The target is a bacterial YciI family protein: MRVMIIATTSPESETQSAPPPSPDGMEAINHFHEELAAAGVLIDAGRLQPSSKGARVRFKGSSRNVTDGPFLEAKELVGGYWIWQVESMQDAIEWLKRAPFEGGTFEVREIAQQPS

The starting binder is a nanobody, numbered sequentially along its chain: EVQLVESGGGVVQPGRSLRLSCAASGFPISWYSMHWVRQAPGKGLEWIGNIRIGGRTSYNPSLKSLVTISRDDSTNTLYLQMNSLRAEDTAIYYCAKENFYLGPGDDLEFLSYWGKGTLVTVSS

Co-folded model of the target and the binder:
């Protein structure tokens, strides 16, 4: 099955000009990434730009209402993602628990199967 | 040990095409986003484009029609095809490996390993 692993952030965290992770922190994250790749789990990954560079489009009948970011009313925002190939949701959760993150929340969501 | 070695540079006439290679060792290039960046004399770094883990490419909009990035996973080699070269394309061309990071930031901030570059000189 394929799952999306969503790294969440917040409006508060985005408004702070946080530096990149330390070299040691980045090395640990890259090592975990390499373990995923070597196991055939890693399919894709991506970073998102801050929500201040994003937009929402709201559909209401025939209207299309565009609102530019940042989305200050949101409790959580998307910062980045993985796509993994795993055998089960539990397998994905066990992989994610090995990640060297010291904080934050990651959401695990199964990608719906394509009709065939 | 991670190494990136660019090749295929040299002196070429305007209007010609050129393909640069980047031989990678110490890691499979399919595990990372791989980038091409250039630096013209007296100028800063200019991002050319990348190829992502899933194989999708993205390009600097100003160069999009002139360049193509590809990779060969079996030889662990990244390629840059450049067409219709002009004098302003004279630069040192680098390949670079992106560190994995899921937070915000410029792509250039996360390019951790760089080749030594290959010089392309476009002159008549």
């Amino acid at each position: 099955m394929r799952v999306m692993i969503i790294a969440t952030t917040s409006p508060e965290s985005e408004t702070q000009s946080a530096p990149p992770p330390s070299p040691d922190g980045m090395e640990a994250i890259n090592h975990f990434h390499e373990e995923l790749a070597a196991a055939g789990v890693l399919i894709d990954a991506g970073r998102l730009q801050p929500s201040s560079k994003g937009a929402r489009v709201r559909f209401k009948g025939s209207s299309r209402n565009v609102t530019d970011g940042p989305f200050l009313e949101a409790k959580e925002l998307v910062g980045g993602y993985w796509i993994w190939q795993v055998e089960s949701m539990q397998d994905a959760i066990e992989w994610l628990k090995r990640a060297p993150f010291e904080g934050g929340t990651f959401e695990v969501r199964e990608i719906a199967q394509q009709p065939s | 040990e991670v190494q990136l070695v660019e090749s295929g540079g040299g002196v070429v006439q305007p209007g010609r095409s050129l393909r640069l290679s980047c031989a990678a060792s110490g890691f499979p290039i399919s595990w990372y986003s791989m980038h091409w960046v250039r630096q013209a004399p007296g100028k800063g770094l200019e991002w050319i484009g990348n190829i992502r883990i899933g194989g999708r490419t993205s390009y600097n909009p100003s160069l999009k029609s002139l360049v193509t990035i590809s990779r060969d996973d079996s030889t662990n080699t990244l390629y840059l095809q450049m067409n219709s070269l002009r004098a302003e394309d004279t630069a040192i061309y680098y390949c670079a490996k992106e560190n994995f990071y899921l937070g915000p930031g410029d792509d250039l901030e996360f390019l951790s390993y760089w080749g030594k570059g290959t010089l392309v000189t476009v002159s008549s």

All structures and binding outcomes here are computational predictions, and none has been measured.

## Round 1: G103Y

Should G103Y be considered a gain-of-binding variant? Yes, it is predicted to gain binding, and it is kept. Gly103, in the binder's CDR3 loop, only grazes target Arg47. Tyrosine packs against target Ala7, Thr9 and Phe106 and hydrogen-bonds to the backbone of Thr8, apparently filling space that glycine leaves empty.

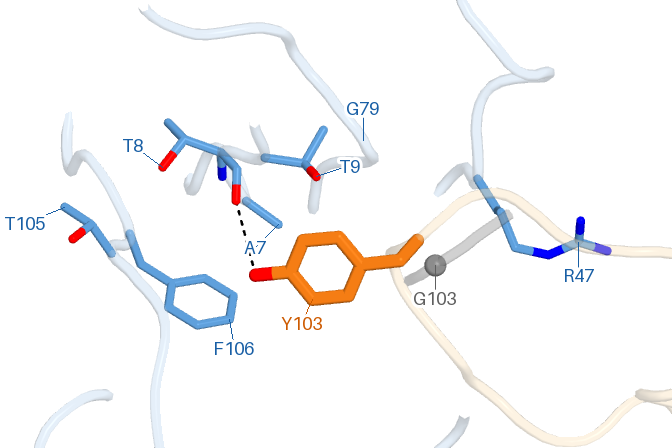
G103Y is shown with target Ala7, Thr8, Thr9 and Phe106, with the old residue gray, the new one orange and the target blue. Throughout, dashed lines are the polar contacts of just the one model drawn; only those that persist from model to model count as bonds in the text.

## Round 2: F110Y

Does the F110Y variant still hold onto the target as well as before? Yes, about as well in the prediction, so the change is not adopted. Either ring at this CDR3 position rests against target Met26 and Arg47, and the added hydroxyl finds no partner.

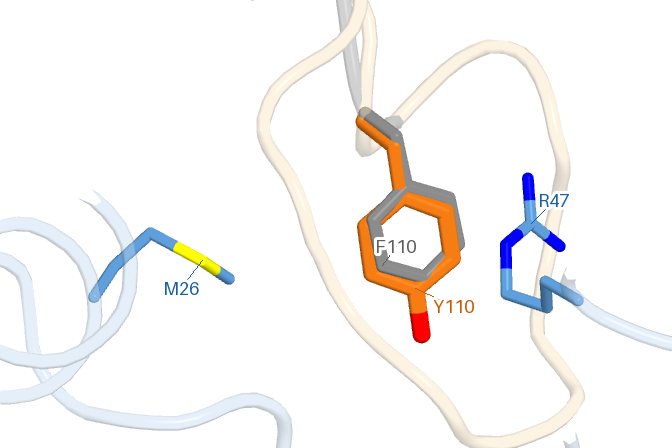
F110Y is shown with target Met26 and Arg47.

## Round 3: L102F and E109G

Is binding gained or reduced with L102F and E109G in CDR3? Predicted binding is reduced, and both are dropped. Phenylalanine keeps leucine's packing partners and adds target Phe101, but the backbone hydrogen bond to target Gly80 disappears, as does binder Tyr103's bond to target Thr8. Position 109 makes no steady contact either way, though its effect cannot be separated out.

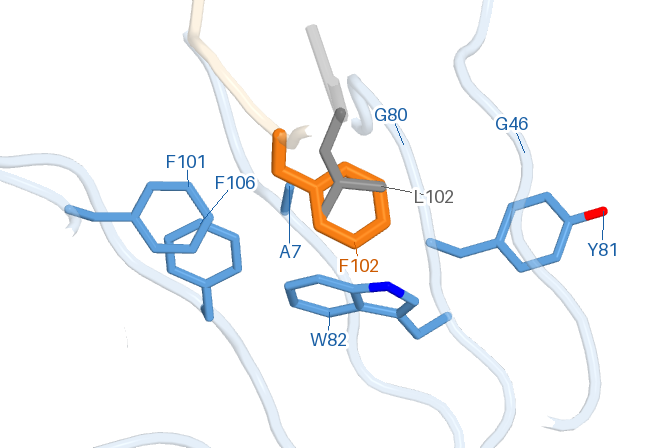
L102F is shown with target Ala7, Gly80, Trp82 and Phe101.

## Round 4: D107E and F110Y

Do D107E and F110Y together make a gain-of-binding variant? No, the predicted effect is about neutral, and neither CDR3 change is kept. Glutamate preserves aspartate's salt bridge to target Arg47, while tyrosine packs as phenylalanine does. With charge and ring both retained, little seems to change.

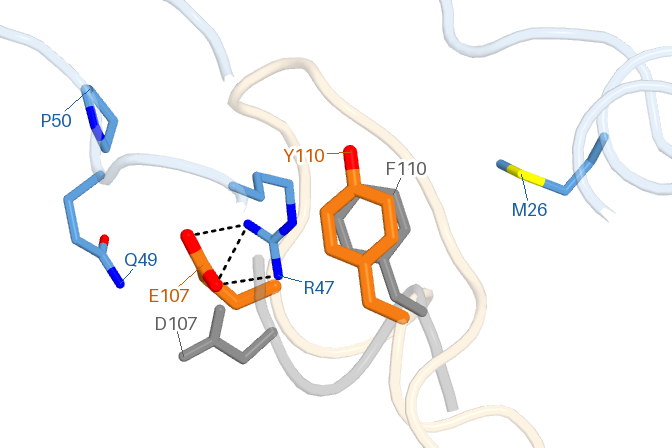
D107E and F110Y are shown with target Met26, Arg47 and Gln49.

## Round 5: Y103E

Does the Y103E variant hold on as well as the best design so far? No, it is predicted to hold less well, so Tyr103 stays. Glutamate gives up the packing on target Ala7, Thr9 and Phe106 and the bond to Thr8, only brushing Arg47, Leu48 and Gly79. A charged side chain seems a poor substitute for a ring on this partly nonpolar patch.

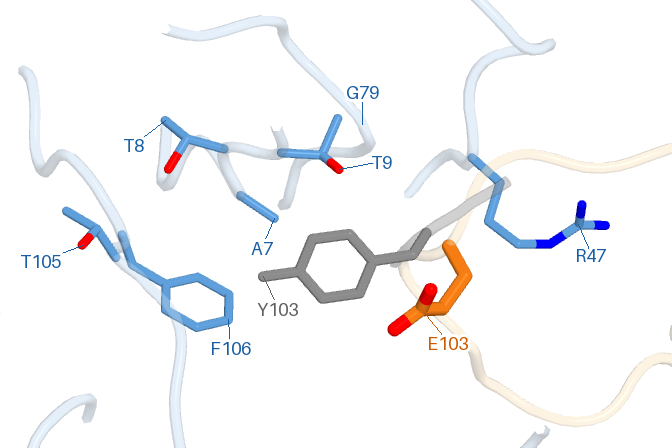
Y103E is shown with target Ala7, Thr9, Arg47 and Phe106.

## Round 6: P104V

Is binding gained or reduced with P104V? Reduced, by the prediction, and proline remains. Valine touches the same target residues, Gln49, Pro50 and Gly79, but its CDR3 neighbor Tyr103 loses contact with target Ala7, Thr8 and Thr9. In this version of the loop, proline's rigidity may help position that tyrosine.

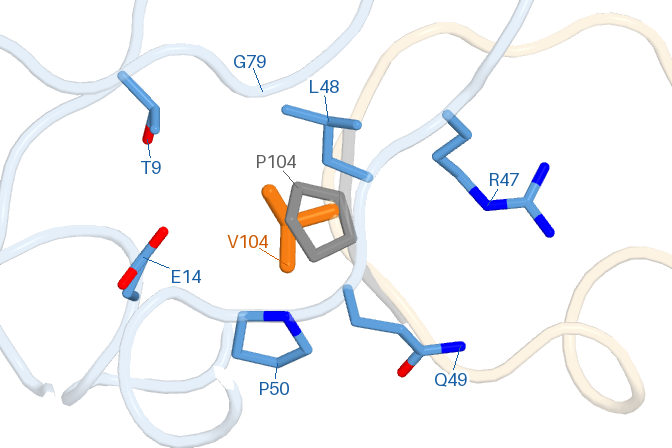
P104V is shown with target Gln49, Pro50 and Gly79.

## Round 7: Y32H, F100K, Y101L and L102Y

Should Y32H, F100K, Y101L and L102Y count as a gain of binding? No, predicted binding falls sharply, and all are discarded. Beforehand, CDR1's Tyr32 contacts target His33 and Glu34, while the CDR3 residues cover a largely nonpolar surface including target Met26, Ile29, Ala45 and Trp82. Lysine may suit that surface badly, but the variant cannot be placed reliably and no single change can be blamed.

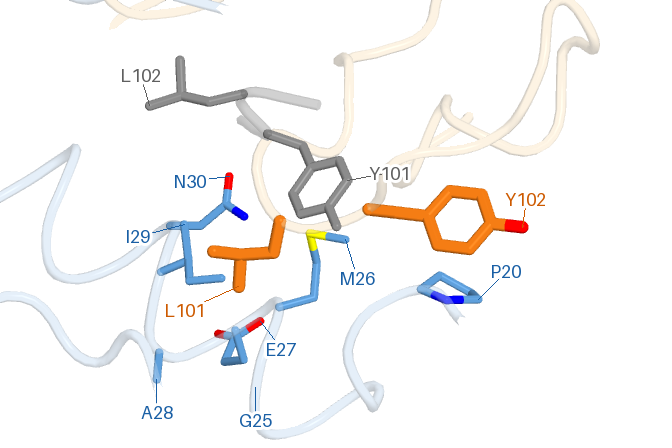
Y101L and L102Y are laid onto the earlier design's pose, with target Met26, Ile29 and Asn30.

## Round 8: G105N

Does the G105N variant still hold on as well? No, its modelled hold is weaker, and glycine stays. Gly105 in CDR3 hydrogen-bonds through its backbone to target Arg47, which asparagine hardly reaches. Binder Asp107 also loses its salt bridge to that arginine, and these losses probably outweigh new contacts with target Asn30 and Thr8.

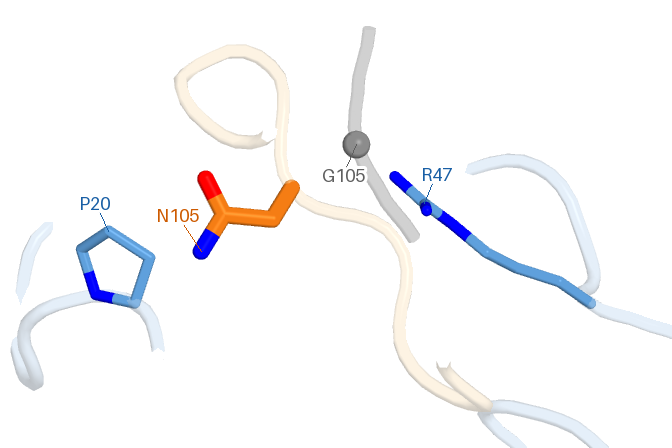
G105N is shown with target Pro20 and Arg47.

## Round 9: G105D, D107I, F110L and Y113F

Is binding gained or reduced with G105D, D107I, F110L and Y113F? It is predicted to be reduced, and none carries forward. Binder Gly105, Asp107 and Phe110 all engage target Arg47 beforehand, while Tyr113 has no steady contact. Isoleucine cannot replace the salt bridge, but the variant's placement is too uncertain to establish a cause.

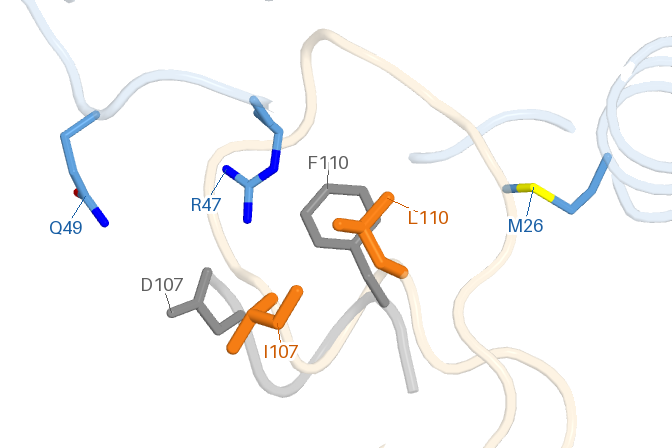
D107I and F110L are shown with target Met26, Arg47 and Gln49.

## Round 10: E98D, L102Q, P104G and F110R

Do E98D, L102Q, P104G and F110R make a gain-of-binding variant? No, the predicted loss is large, and the set is dropped. No dependable structure emerges, so explanations are tentative. Polar glutamine replaces a leucine packed against target Ala7 and Trp82, and glycine may loosen CDR3. Target Arg47 could also face a shorter salt-bridge partner at binder position 98 and a like charge at 110.

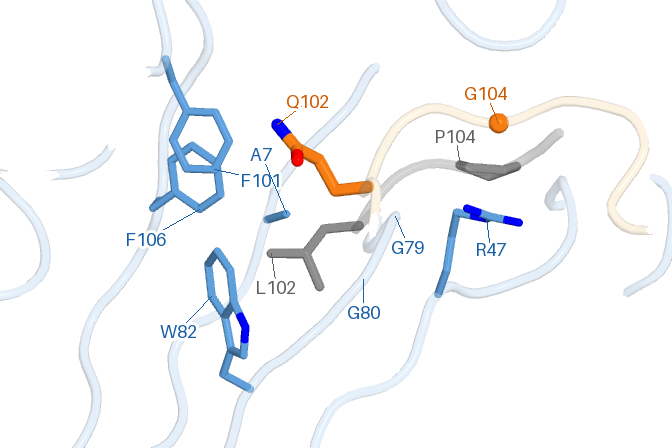
L102Q and P104G are shown with target Ala7, Gly79 and Trp82.

## Round 11: Y101F, L102F, F110Y and S112D

With Y101F, L102F, F110Y and S112D, does the binder hold on as well as before? Yes, and even better in the prediction, so all four join G103Y. Binder Phe101 keeps target Pro21 and trades Met26 for the target's Ile29 and Phe101. Unlike serine, Asp112 hydrogen-bonds to target Asn30, despite the like charge of target Glu27 nearby. Binder Tyr32 and Lys97 also gain bonds to Asn30, while Phe102 and Tyr110 add no partners. The new polar network may help, but no one change can take the credit.

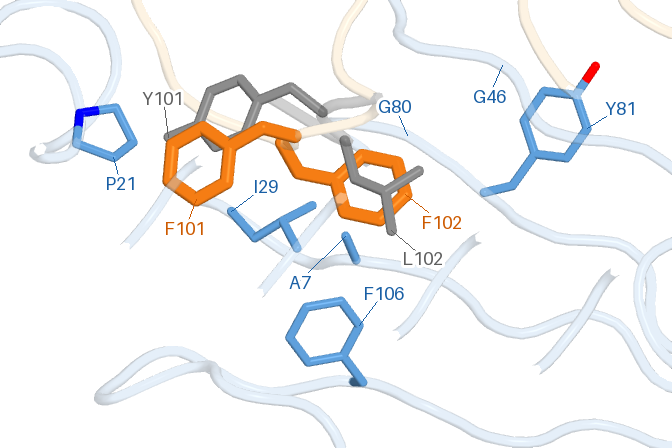
Y101F and L102F are shown with target Ala7, Pro21, Ile29 and Tyr81.

## Round 12: G54N

Is binding gained or reduced with G54N in CDR2? Computed binding is reduced, and the change is dropped. Glycine has no steady contact, whereas asparagine packs against target Asp44 and hydrogen-bonds to it. However, binder Tyr32, Lys97 and Asn99 lose their new bonds to the target helix carrying Met26 and Asn30, which may cost more than the added contact brings.

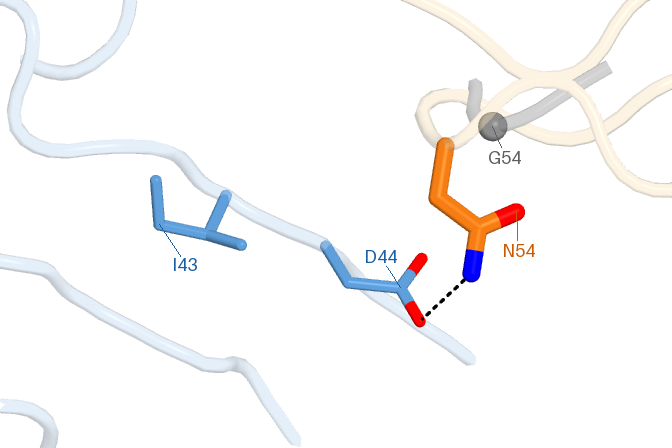
G54N is shown with target Ile43 and Asp44.

## Round 13: P104Y and G105V

Should P104Y with G105V be considered a gain-of-binding variant? Yes, a gain is predicted, and both are kept. By now, binder Pro104 rests on target Glu14 and Gly105 has no steady contact. Tyrosine instead meets target Pro50, and valine meets Pro20, while binder Asn99 and Phe101 gain backbone bonds to target Arg47. The target's proline rings offer nonpolar surfaces that plausibly suit both new side chains.

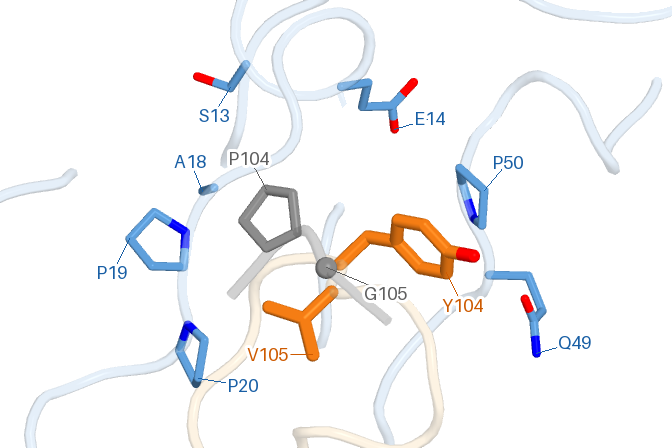
P104Y and G105V are shown with target Glu14, Pro20 and Pro50.

## Round 14: I53V, N99D, Y104P and Y110G

Does the binder hold on as well with I53V, N99D, Y104P and Y110G? No, it is predicted to hold far less well, and none is retained. The original residues contact target Leu42 from CDR2, and Met26, Ile29, Asn30, Arg47 and Pro50 from CDR3. Smaller side chains and an added charge could weaken these contacts, but there is no trustworthy pose to show which matters.

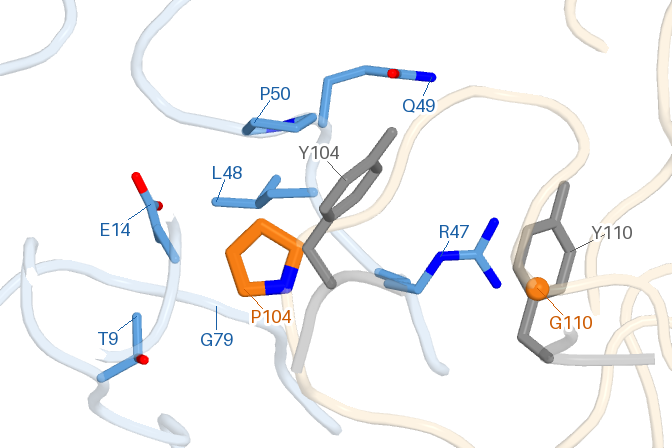
Y104P and Y110G are shown with target Arg47, Gln49 and Pro50.

## Round 15: K97R and F102I

Is binding gained or reduced with K97R and F102I? Greatly reduced in the prediction, so both are rejected. The binder shifts, and arginine only skims target Asn30, where lysine makes a hydrogen bond. Isoleucine leaves phenylalanine's site around target Ala7, Trp82 and Phe106 for Met26 and Arg47. Its branching near the backbone may fit that site poorly, though K97R could also contribute.

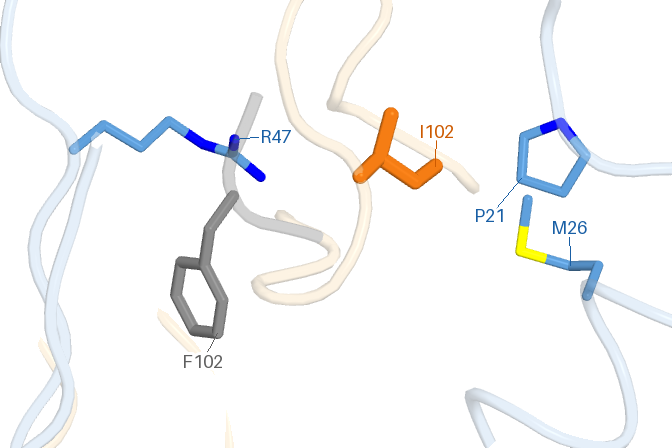
F102I is shown with target Pro21, Met26 and Arg47, with the old binder laid onto the new pose.

## Round 16: F102L

Should F102L be considered a gain-of-binding variant? No, predicted binding is about the same, and binder Phe102 stays. Leucine still packs against target Ala7, Gly80, Tyr81 and Trp82, though not Gly46 or Phe106. This site appears to accept a suitably shaped nonpolar side chain even without a ring.

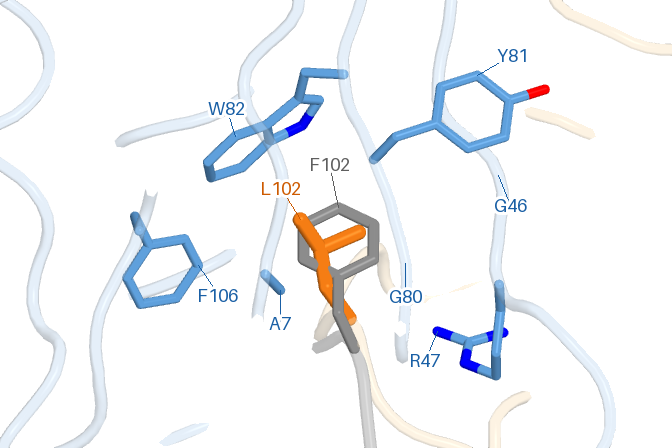
F102L is shown with target Ala7, Tyr81, Trp82 and Phe106.

## Round 17: F100I and Y104E

Does the variant with F100I and Y104E still hold on as well? No, its predicted hold is far weaker, and neither change is kept. Position 100 still touches target His33 and Ala45, and 104 still touches Pro50, so local contacts do not explain the drop. Binder Glu98 and Asn99 lose their bonds to target Arg47, suggesting a wider disturbance of CDR3.

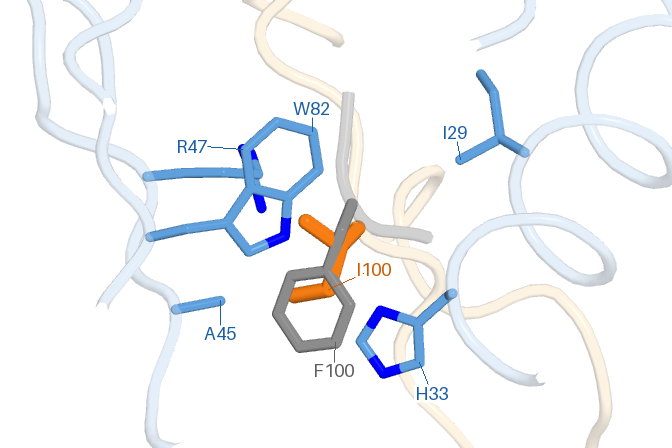
F100I is shown with target His33, Ala45 and Arg47.

## What the predictions favor

The best design overall comes from round 13 and is predicted to bind far better than the start, with a confidently modelled interface. It carries Y101F, L102F, G103Y, P104Y, G105V, F110Y and S112D, all in CDR3.

Its sequence is: EVQLVESGGGVVQPGRSLRLSCAASGFPISWYSMHWVRQAPGKGLEWIGNIRIGGRTSYNPSLKSLVTISRDDSTNTLYLQMNSLRAEDTAIYYCAKENFFFYYVDDLEYLDYWGKGTLVTVSS

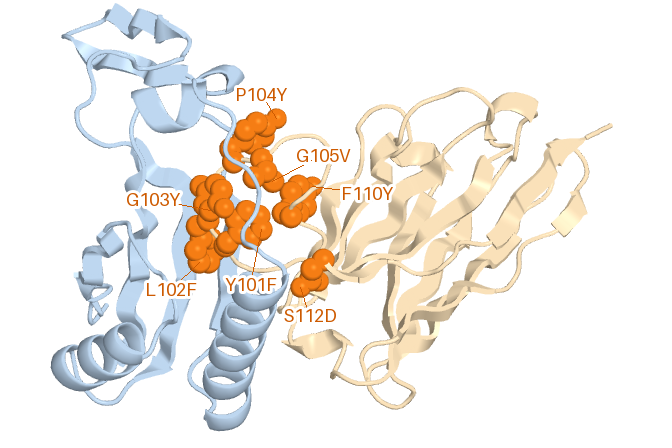
The final complex shows the target in pale blue and the binder in pale orange, with side chains that differ from the start as orange spheres.

The predictions favor a nonpolar, ring-rich stretch of CDR3. Binder Phe100 covers target His33 and Ala45, and phenylalanine or leucine at 102 fills the site by target Ala7 and Trp82. Binder Phe101, Tyr103 and Val105 end up around target Pro20, with Tyr104 on target Pro50. Only tyrosine at 103 shows its benefit as a lone change.

Polar partners surround this core. Target Arg47 takes a salt bridge from binder Glu98, backbone bonds from 99 and 101, and ring packing from 110. Target Asn30 takes hydrogen bonds from binder Lys97, Asn99 and Asp112. Outside CDR3, binder Trp31 and Tyr32 lie against the target helix around Glu34, Arg52 pairs with target Asp44, and Ile53 meets target Leu42.

The predictions disfavor glutamate at binder position 103, valine at 104 and asparagine at 54 or 105, at least where tried. They also disfavor combinations that put lysine, glutamine, glutamate or isoleucine into the core or remove the ring at 110. A new contact is best avoided when it comes at the expense of existing bonds to target Arg47 or Asn30.